An arginine on a helix stands out in this site on a bacterial peptidase M15A C-terminal domain-containing protein. The starting nanobody, 118 residues long, meets it with both a salt bridge and a backbone hydrogen bond.

Target: MDDWEYFTDEELYCPCCDGGEMKAAFMVRLVELRKALDFPFPISSGFRCKQHNANIGGVKNSYHLLGRAVDITLTHDQAYQVVAKAKEFGFFGVGVSQKGQNRFVHLDNRTQSAVTFFSY

Starting nanobody: QVQLVESGGGLVQAGGSLRLSCAASGSISSFLYIGWYRQAPGKERELVAAISSRSSYIYYADSVKGRFTISRDNAKNTVYLQMNSLKPEDTAVYYCAAPLYNSPSDYWGQGTQVTVSS

In silico complex, binder last:
């Protein structure tokens, strides 16, 4: 049985070591957002170990290393809807990549007074 | 301003039961969810159960699934954690916490000690 209702361990684990843990408090917020928007959130990246993060060019202090971030494969209207709702659900790190074939939205729950919105 | 107050902790023998309460100063429906966390000495704080304010979603950590039950009473603005079949490993300070809308932060209670003797 999947603890996260809409997400599998396989899509959340680091692909290189088949392990890692997502923080439960982060995931409960993500489940709530997924339920509110009522469309699938395909996860292209969840937890990353240090080696995998470095290999793919991730930043040294990435929230993916902490199990506090996901990249969700979304295009067009779905990406807009996720971005528009992110702050309400406590995702204060919001990144977008909406060019090319590998479109995604990054969410993390960084603790700050204002949203950091950025593009790749 | 939200305040959360835990009660119901104490000393209990292994195999016993306790019921924790988390009373909120405002409506619990204003939160996305209310969660119970625990922190044992030398360990990180972990979420053990959460109950959604907006849906039927309930989360349990694997370590407590089948033994703990979270519930709420909206009229009393209170969330309960029924802890059955307690083990020494459940010994911790238990906190309730609630993430508010438009905030990455949680409001935390003061904590209540649960000690399970072998």
């Amino acid at each position: 049985m999947d603890d996260w209702e809409y997400f599998t361990d396989e899509e959340l684990y680091c692909p290189c070591c088949d392990g890692g843990e997502m923080k439960a408090a982060f995931m409960v917020r993500l489940v709530e957002l997924r339920k509110a928007l009522d469309f699938p959130f395909p996860i292209s990246s969840g937890f990353r170990c240090k080696q995998h993060n470095a290999n793919i060019g991730g930043v040294k202090n990435s929230y993916h290393l902490l199990g506090r971030a996901v990249d969700i494969t979304l295009t067009h209207d779905q990406a807009y809807q996720v971005v528009a709702k992110a702050k309400e659900f406590g995702f204060f790190g919001v990144g977008v990549s909406q060019k090319g074939q590998n479109r995604f939205v990054h969410l993390d729950n960084r603790t700050q007074s204002a949203v950091t919105f950025f593009s790749y | 301003q939200v305040q959360l107050v835990e009660s119901g902790g104490g000393l209990v023998q292994a195999g016993g039961s306790l019921r924790l309460s988390c009373a909120a100063s405002g409506s619990i429906s204003s939160f996305l969810y209310i969660g119970w966390y625990r922190q044992a000495p030398g360990k990180e704080r972990e979420l053990v159960a959460a109950i959604s304010s907006r849906s039927s979603y309930i989360y349990y950590a694997d370590s407590v699934k089948g033994r703990f039950t979270i519930s709420r009473d909206n009229a009393k603005n209170t969330v309960y954690l029924q802890m059955n079949s307690l083990k020494p490993e459940d010994t911790a300070v238990y906190y309730c916490a609630a993430p508010l809308y438009n905030s990455p932060s949680d409001y935390w209670g003061q904590g209540t000690q649960v000690t399970v003797s072998s």

Numbering runs sequentially along each chain, with no antibody scheme. That arginine is the target's R29, and substitutions are always in the binder. Every structure and effect here is computed, not measured. Each variant is built on the working design, the best so far, and compared with it.

## Variant 1: P104I

Q: P104 in CDR3 rests against the target's F92, R110 and T111. If we introduce P104I, should we expect the binder to improve?

A: No, expect a large decline. No reliable pose emerges. Isoleucine is also hydrophobic, so proline's ring shape or backbone restraint probably matters.

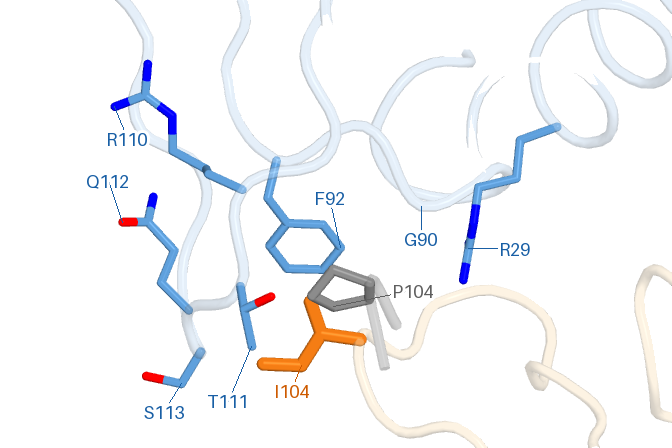
P104I near the target's F92, R110 and T111, with the old side chain gray, the new one orange and target residues blue. In every panel, a dashed line is a polar contact in that particular model; the discussion ignores those that don't recur across predictions.

## Variant 2: L32N+S103A

Q: L32 in CDR1 touches the target's F89, and the backbone of S103 in CDR3 hydrogen-bonds to target R29. Does L32N+S103A increase predicted binding, decrease it or leave it unchanged?

A: It decreases it sharply, leaving the pose uncertain. Polar asparagine may suit F89 poorly, but either substitution could be responsible.

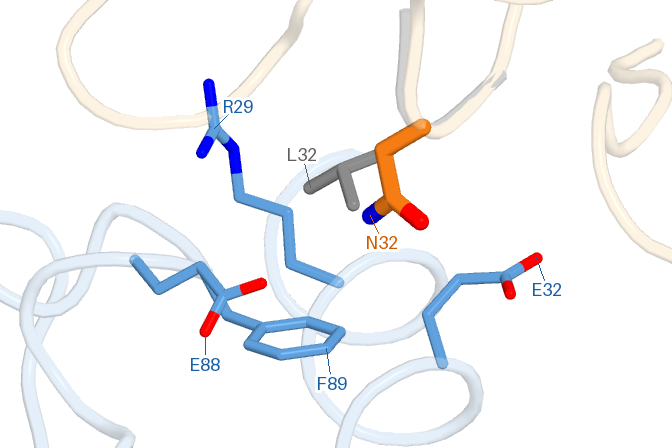
L32N overlaid on the earlier pose, near target R29, E32 and F89.

## Variant 3: Y101R+S103G

Q: Y101 in CDR3 lies against the target's E88, while S103 bonds to target R29. Would Y101R+S103G hurt the predicted grip?

A: Yes, badly. Arginine could in principle pair with E88, but no convincing complex forms. Glycine may loosen the loop, though the two effects cannot be separated.

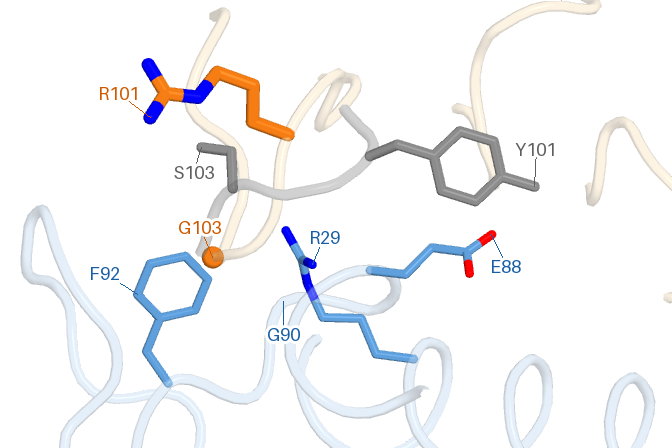
Y101R+S103G overlaid on the earlier pose, near target R29, E88 and F92.

## Variant 4: S105R

Q: S105 in CDR3 only grazes the target's R29 and T111. Where does S105R land relative to the working design?

A: Above it in predicted binding, so S105R is carried forward. R105 packs against T111, and its backbone hydrogen-bonds to R29. The longer side chain probably reaches surface that serine leaves uncovered.

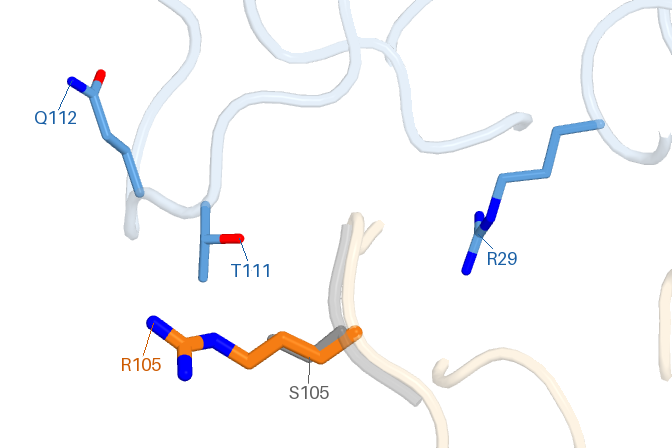
S105R beside target R29, T111 and Q112.

## Variant 5: S103T

Q: S103 bonds to the target's R29 through its backbone. True or false: S103T is predicted to bind less tightly than the working design.

A: True. The bond survives, but contacts shift elsewhere, and binder Y33 loses target R29. Threonine's extra methyl may disturb the loop.

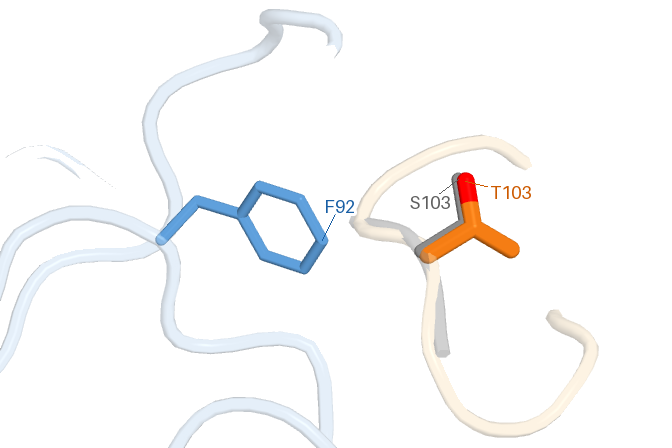
S103T beside target F92.

## Variant 6: A50Y+Y57M

Q: In CDR2, A50 touches the target's V28, and Y57 covers target E5, V28, V31 and K35. Should we expect A50Y+Y57M to help?

A: No, expect a steep decline. Y50 still touches V28, but M57 keeps only E5. The pose shifts, breaking the salt bridge from binder R54 to target E88. Tyrosine may be too bulky at 50, though it is not tested alone.

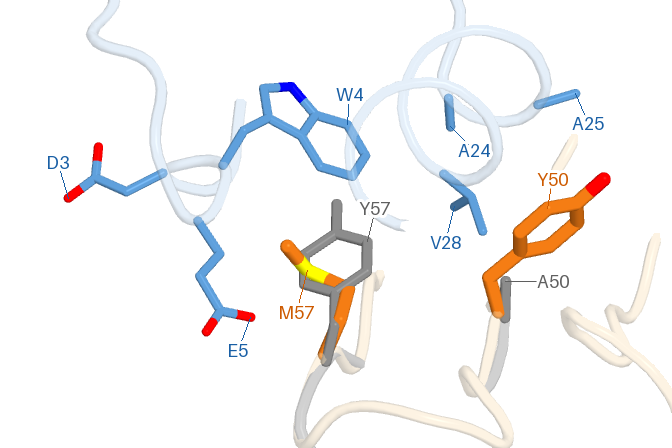
A50Y+Y57M near target E5, A24 and V28, with the old binder overlaid on the new pose.

## Variant 7: Y59W

Q: Y59 in CDR2 sits on the target's W4, A24 and V28. Is predicted binding increased, decreased or unchanged by Y59W?

A: Decreased. W59 keeps W4 and A24, but both it and binder residue 57 lose V28. The larger ring probably fits this hydrophobic patch less well.

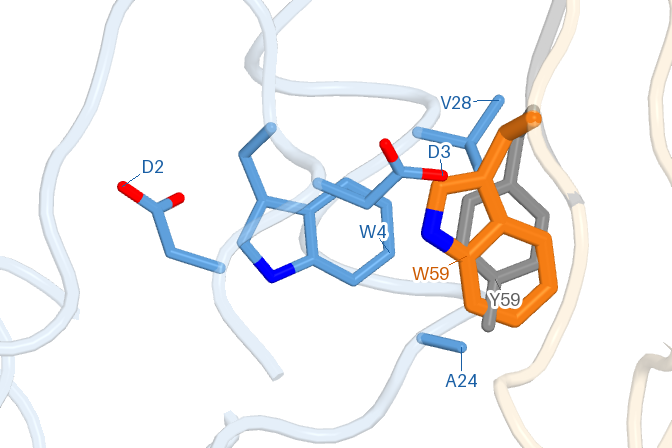
Y59W beside target W4, A24 and V28.

## Variant 8: L32G+Y59R

Q: L32 contacts the target's F89, and Y59 covers target W4, A24 and V28. Would L32G+Y59R weaken the modelled grip?

A: Yes, greatly, and no dependable pose remains. Two sets of hydrophobic contacts are disturbed at once, so neither substitution can be singled out.

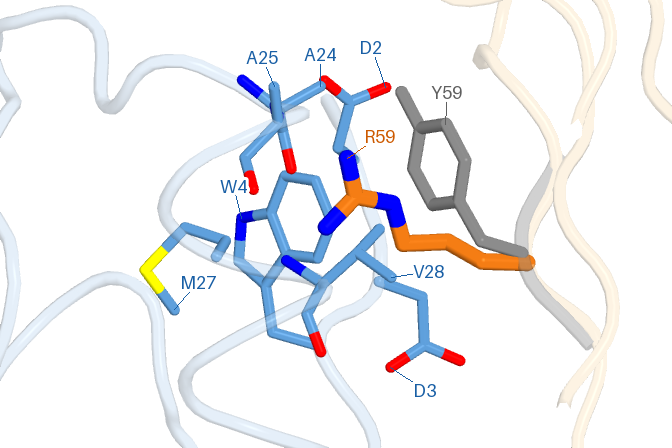
Y59R overlaid on the earlier pose, near target D3, W4 and V28.

## Variant 9: S56G

Q: S56 in CDR2 just brushes the target's K35. Where does S56G land against the working design?

A: Below it in predicted binding. G56 has no stable target contact, and binder A50 and Y57 lose target V28. Glycine's flexibility may unsettle its neighbours.

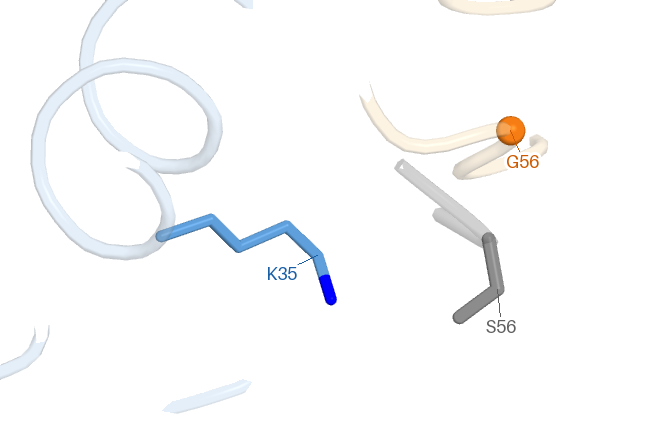
S56G near target K35.

## Variant 10: Y59K

Q: Y59 packs against the target's W4, A24 and V28. True or false: Y59K is predicted to bind less tightly.

A: True, by a wide margin. K59 hydrogen-bonds to the backbone of target D3 and keeps W4, but gives up A24 and V28. One polar bond apparently cannot replace a well-fitted ring.

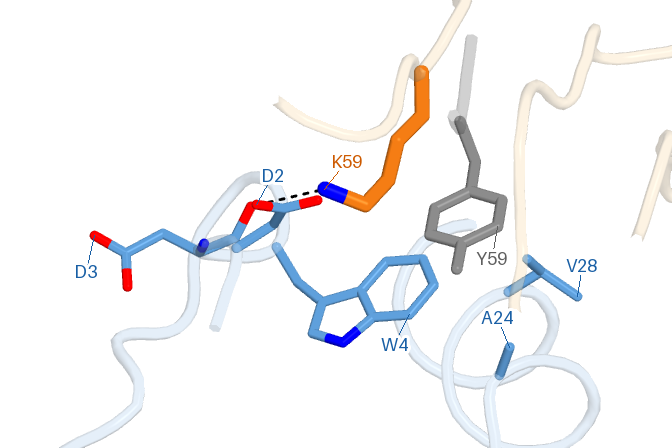
Y59K beside target D3, W4 and V28.

## Variant 11: Y59F+S103V

Q: Y59 covers the target's W4, A24 and V28, and S103 bonds to target R29. Should we expect Y59F+S103V to improve the binder?

A: No, expect a large drop, with no trustworthy pose. Both positions lose a hydroxyl, and valine is branched like the unfavorable threonine at 103. Either change could matter.

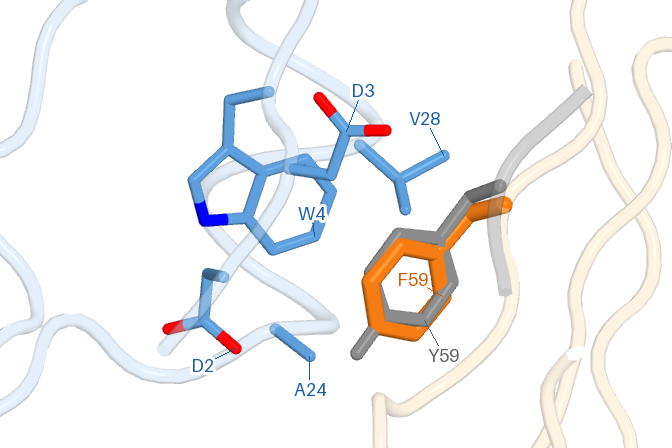
Y59F near target W4, A24 and V28.

## Variant 12: P99G

Q: P99 in CDR3 makes only glancing contact with the target's R29. How would you classify the predicted effect of P99G on binding?

A: Increased, and P99G joins the working design. G99 hardly touches R29 either, but binder L32 now packs against that arginine and the backbone of binder L100 hydrogen-bonds to it. Removing proline's restraint probably lets the loop settle around R29.

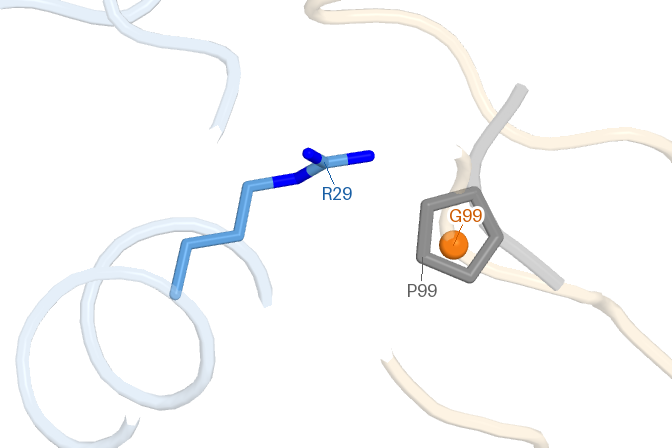
P99G near target R29.

## Variant 13: N102D

Q: N102 in CDR3 shares a backbone-to-backbone hydrogen bond with the target's E88. Would N102D hurt the predicted grip?

A: No, it should hold steady, and N102 stays. D102 keeps the bond, which uses no side-chain atoms. That may be why the added charge is tolerated.

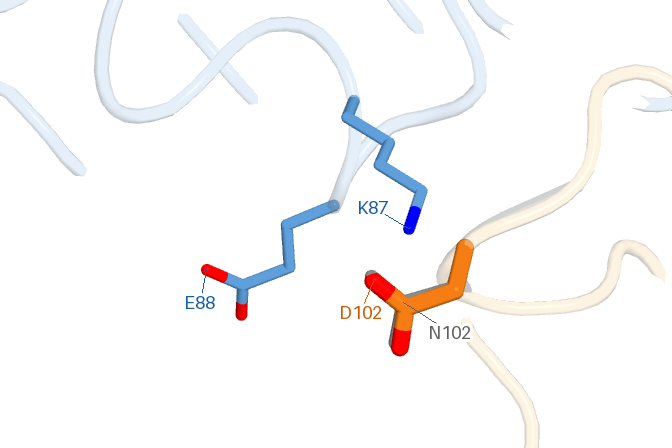
N102D beside target K87 and E88.

## Variant 14: Y33H+S52A

Q: Y33 in CDR1 touches the target's V28, and S52 in CDR2 hydrogen-bonds to target E32. Where does Y33H+S52A land?

A: On par in predicted binding, so it is not kept. H33 retains V28 and hydrogen-bonds to E32, while A52 and binder S55 lose their bonds to that glutamate. The gains and losses may cancel.

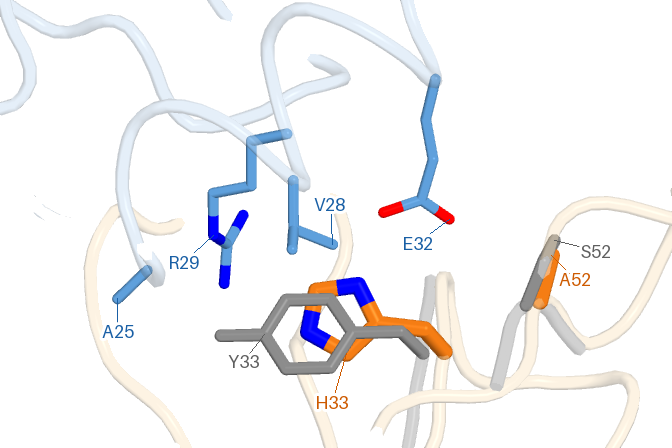
Y33H+S52A beside target V28 and E32.

## Variant 15: Y57F

Q: Y57 hydrogen-bonds to the backbone of target D3 and contacts target E5, V28, V31, E32 and K35. True or false: Y57F is predicted to bind less tightly.

A: False; predicted binding is roughly equal, and the working design stands. F57 loses the D3 bond and E32 contact but adds target W4. The hydroxyl seems dispensable.

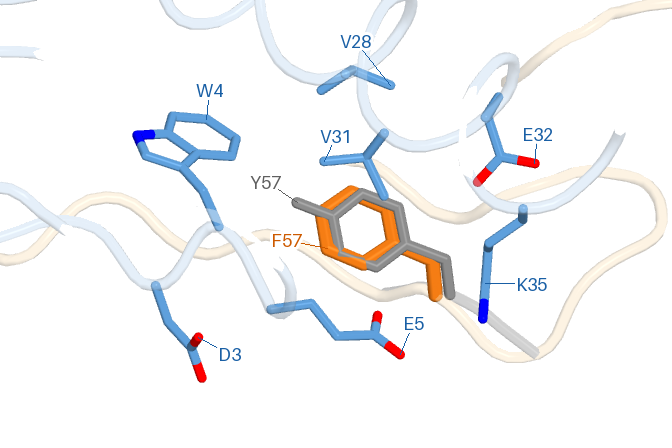
Y57F beside target D3, W4, V28 and K35.

## Variant 16: Y57Q+N102Y

Q: Y57 spans the target's D3, E5, V28, V31, E32 and K35, and N102 bonds to the backbone of target E88. Should we expect Y57Q+N102Y to help?

A: Yes, improvement is expected, and both are carried forward. Q57 trades broad packing for a hydrogen bond to K35. Y102 keeps the backbone bond and packs against target K87 and E88, while the binder's framework Y37 gains contacts with target A24 and A25. The new ring may suit the long lysine and glutamate side chains, but neither substitution can be credited alone.

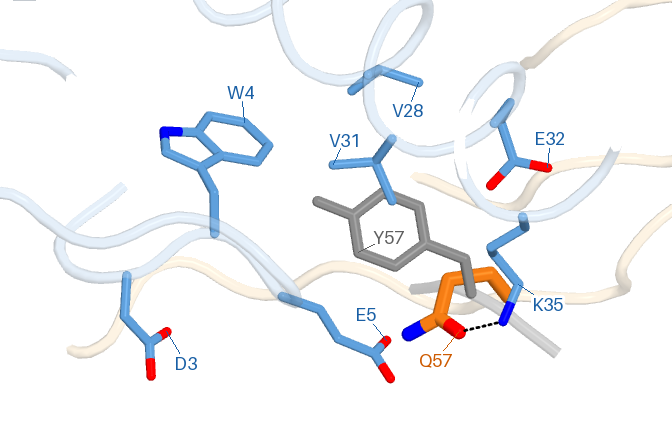
Y57Q beside target V28, V31 and K35.

## Variant 17: S52Q+Y101A

Q: S52 hydrogen-bonds to the target's E32, and Y101 lies against target E88 and F89. Is predicted binding increased, decreased or unchanged by S52Q+Y101A?

A: Decreased. Q52 keeps the E32 bond and adds one to the backbone of target V28, but A101 loses F89 and scarcely reaches E88. The missing ring may outweigh the new bond, though the substitutions are not tested separately.

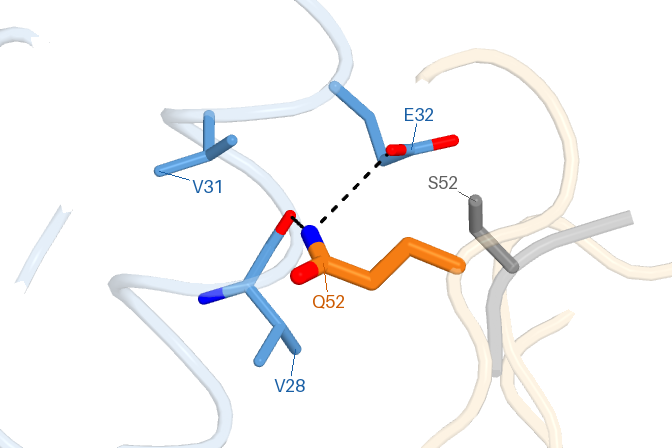
S52Q beside target V28, V31 and E32.

## What this target wants

The best design is variant 16, carrying Y57Q+P99G+N102Y+S105R. It has a confidently modelled interface and is predicted to bind far better than the start.

Final nanobody: QVQLVESGGGLVQAGGSLRLSCAASGSISSFLYIGWYRQAPGKERELVAAISSRSSQIYYADSVKGRFTISRDNAKNTVYLQMNSLKPEDTAVYYCAAGLYYSPRDYWGQGTQVTVSS

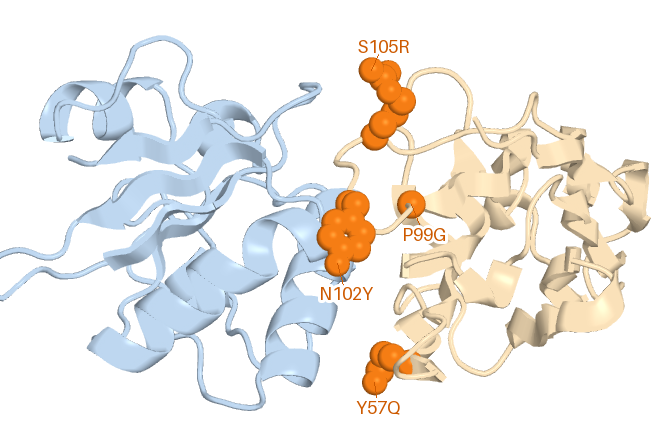
The final complex, with the target pale blue, the binder pale orange and side chains changed from the start as orange spheres.

The predictions favor a CDR3 that surrounds the target's R29, with backbone bonds from binder L100, S103 and R105 and a salt bridge from binder D106. They prefer flexible glycine at 99, small serine at 103 and long arginine at 105, with proline at 104 against target F92, R110 and T111.

Around the target's K87, E88 and F89, the best design uses leucine at 32, tyrosines at 101 and 102, and a salt bridge from binder R54. Tyrosine at 59 is favored over target W4 and V28. Polar groups meet the helix's charged residues: binder S52, S55 and Y59 bond to target E32, and binder Q57 to target K35.

The predictions argue against replacing binder P104 with isoleucine, branching at 103, glycine at 56, and a positive charge or larger ring at 59. Stripping the side chain at 32 or 101 and adding bulk at 50 also look risky, though that evidence comes only from paired substitutions.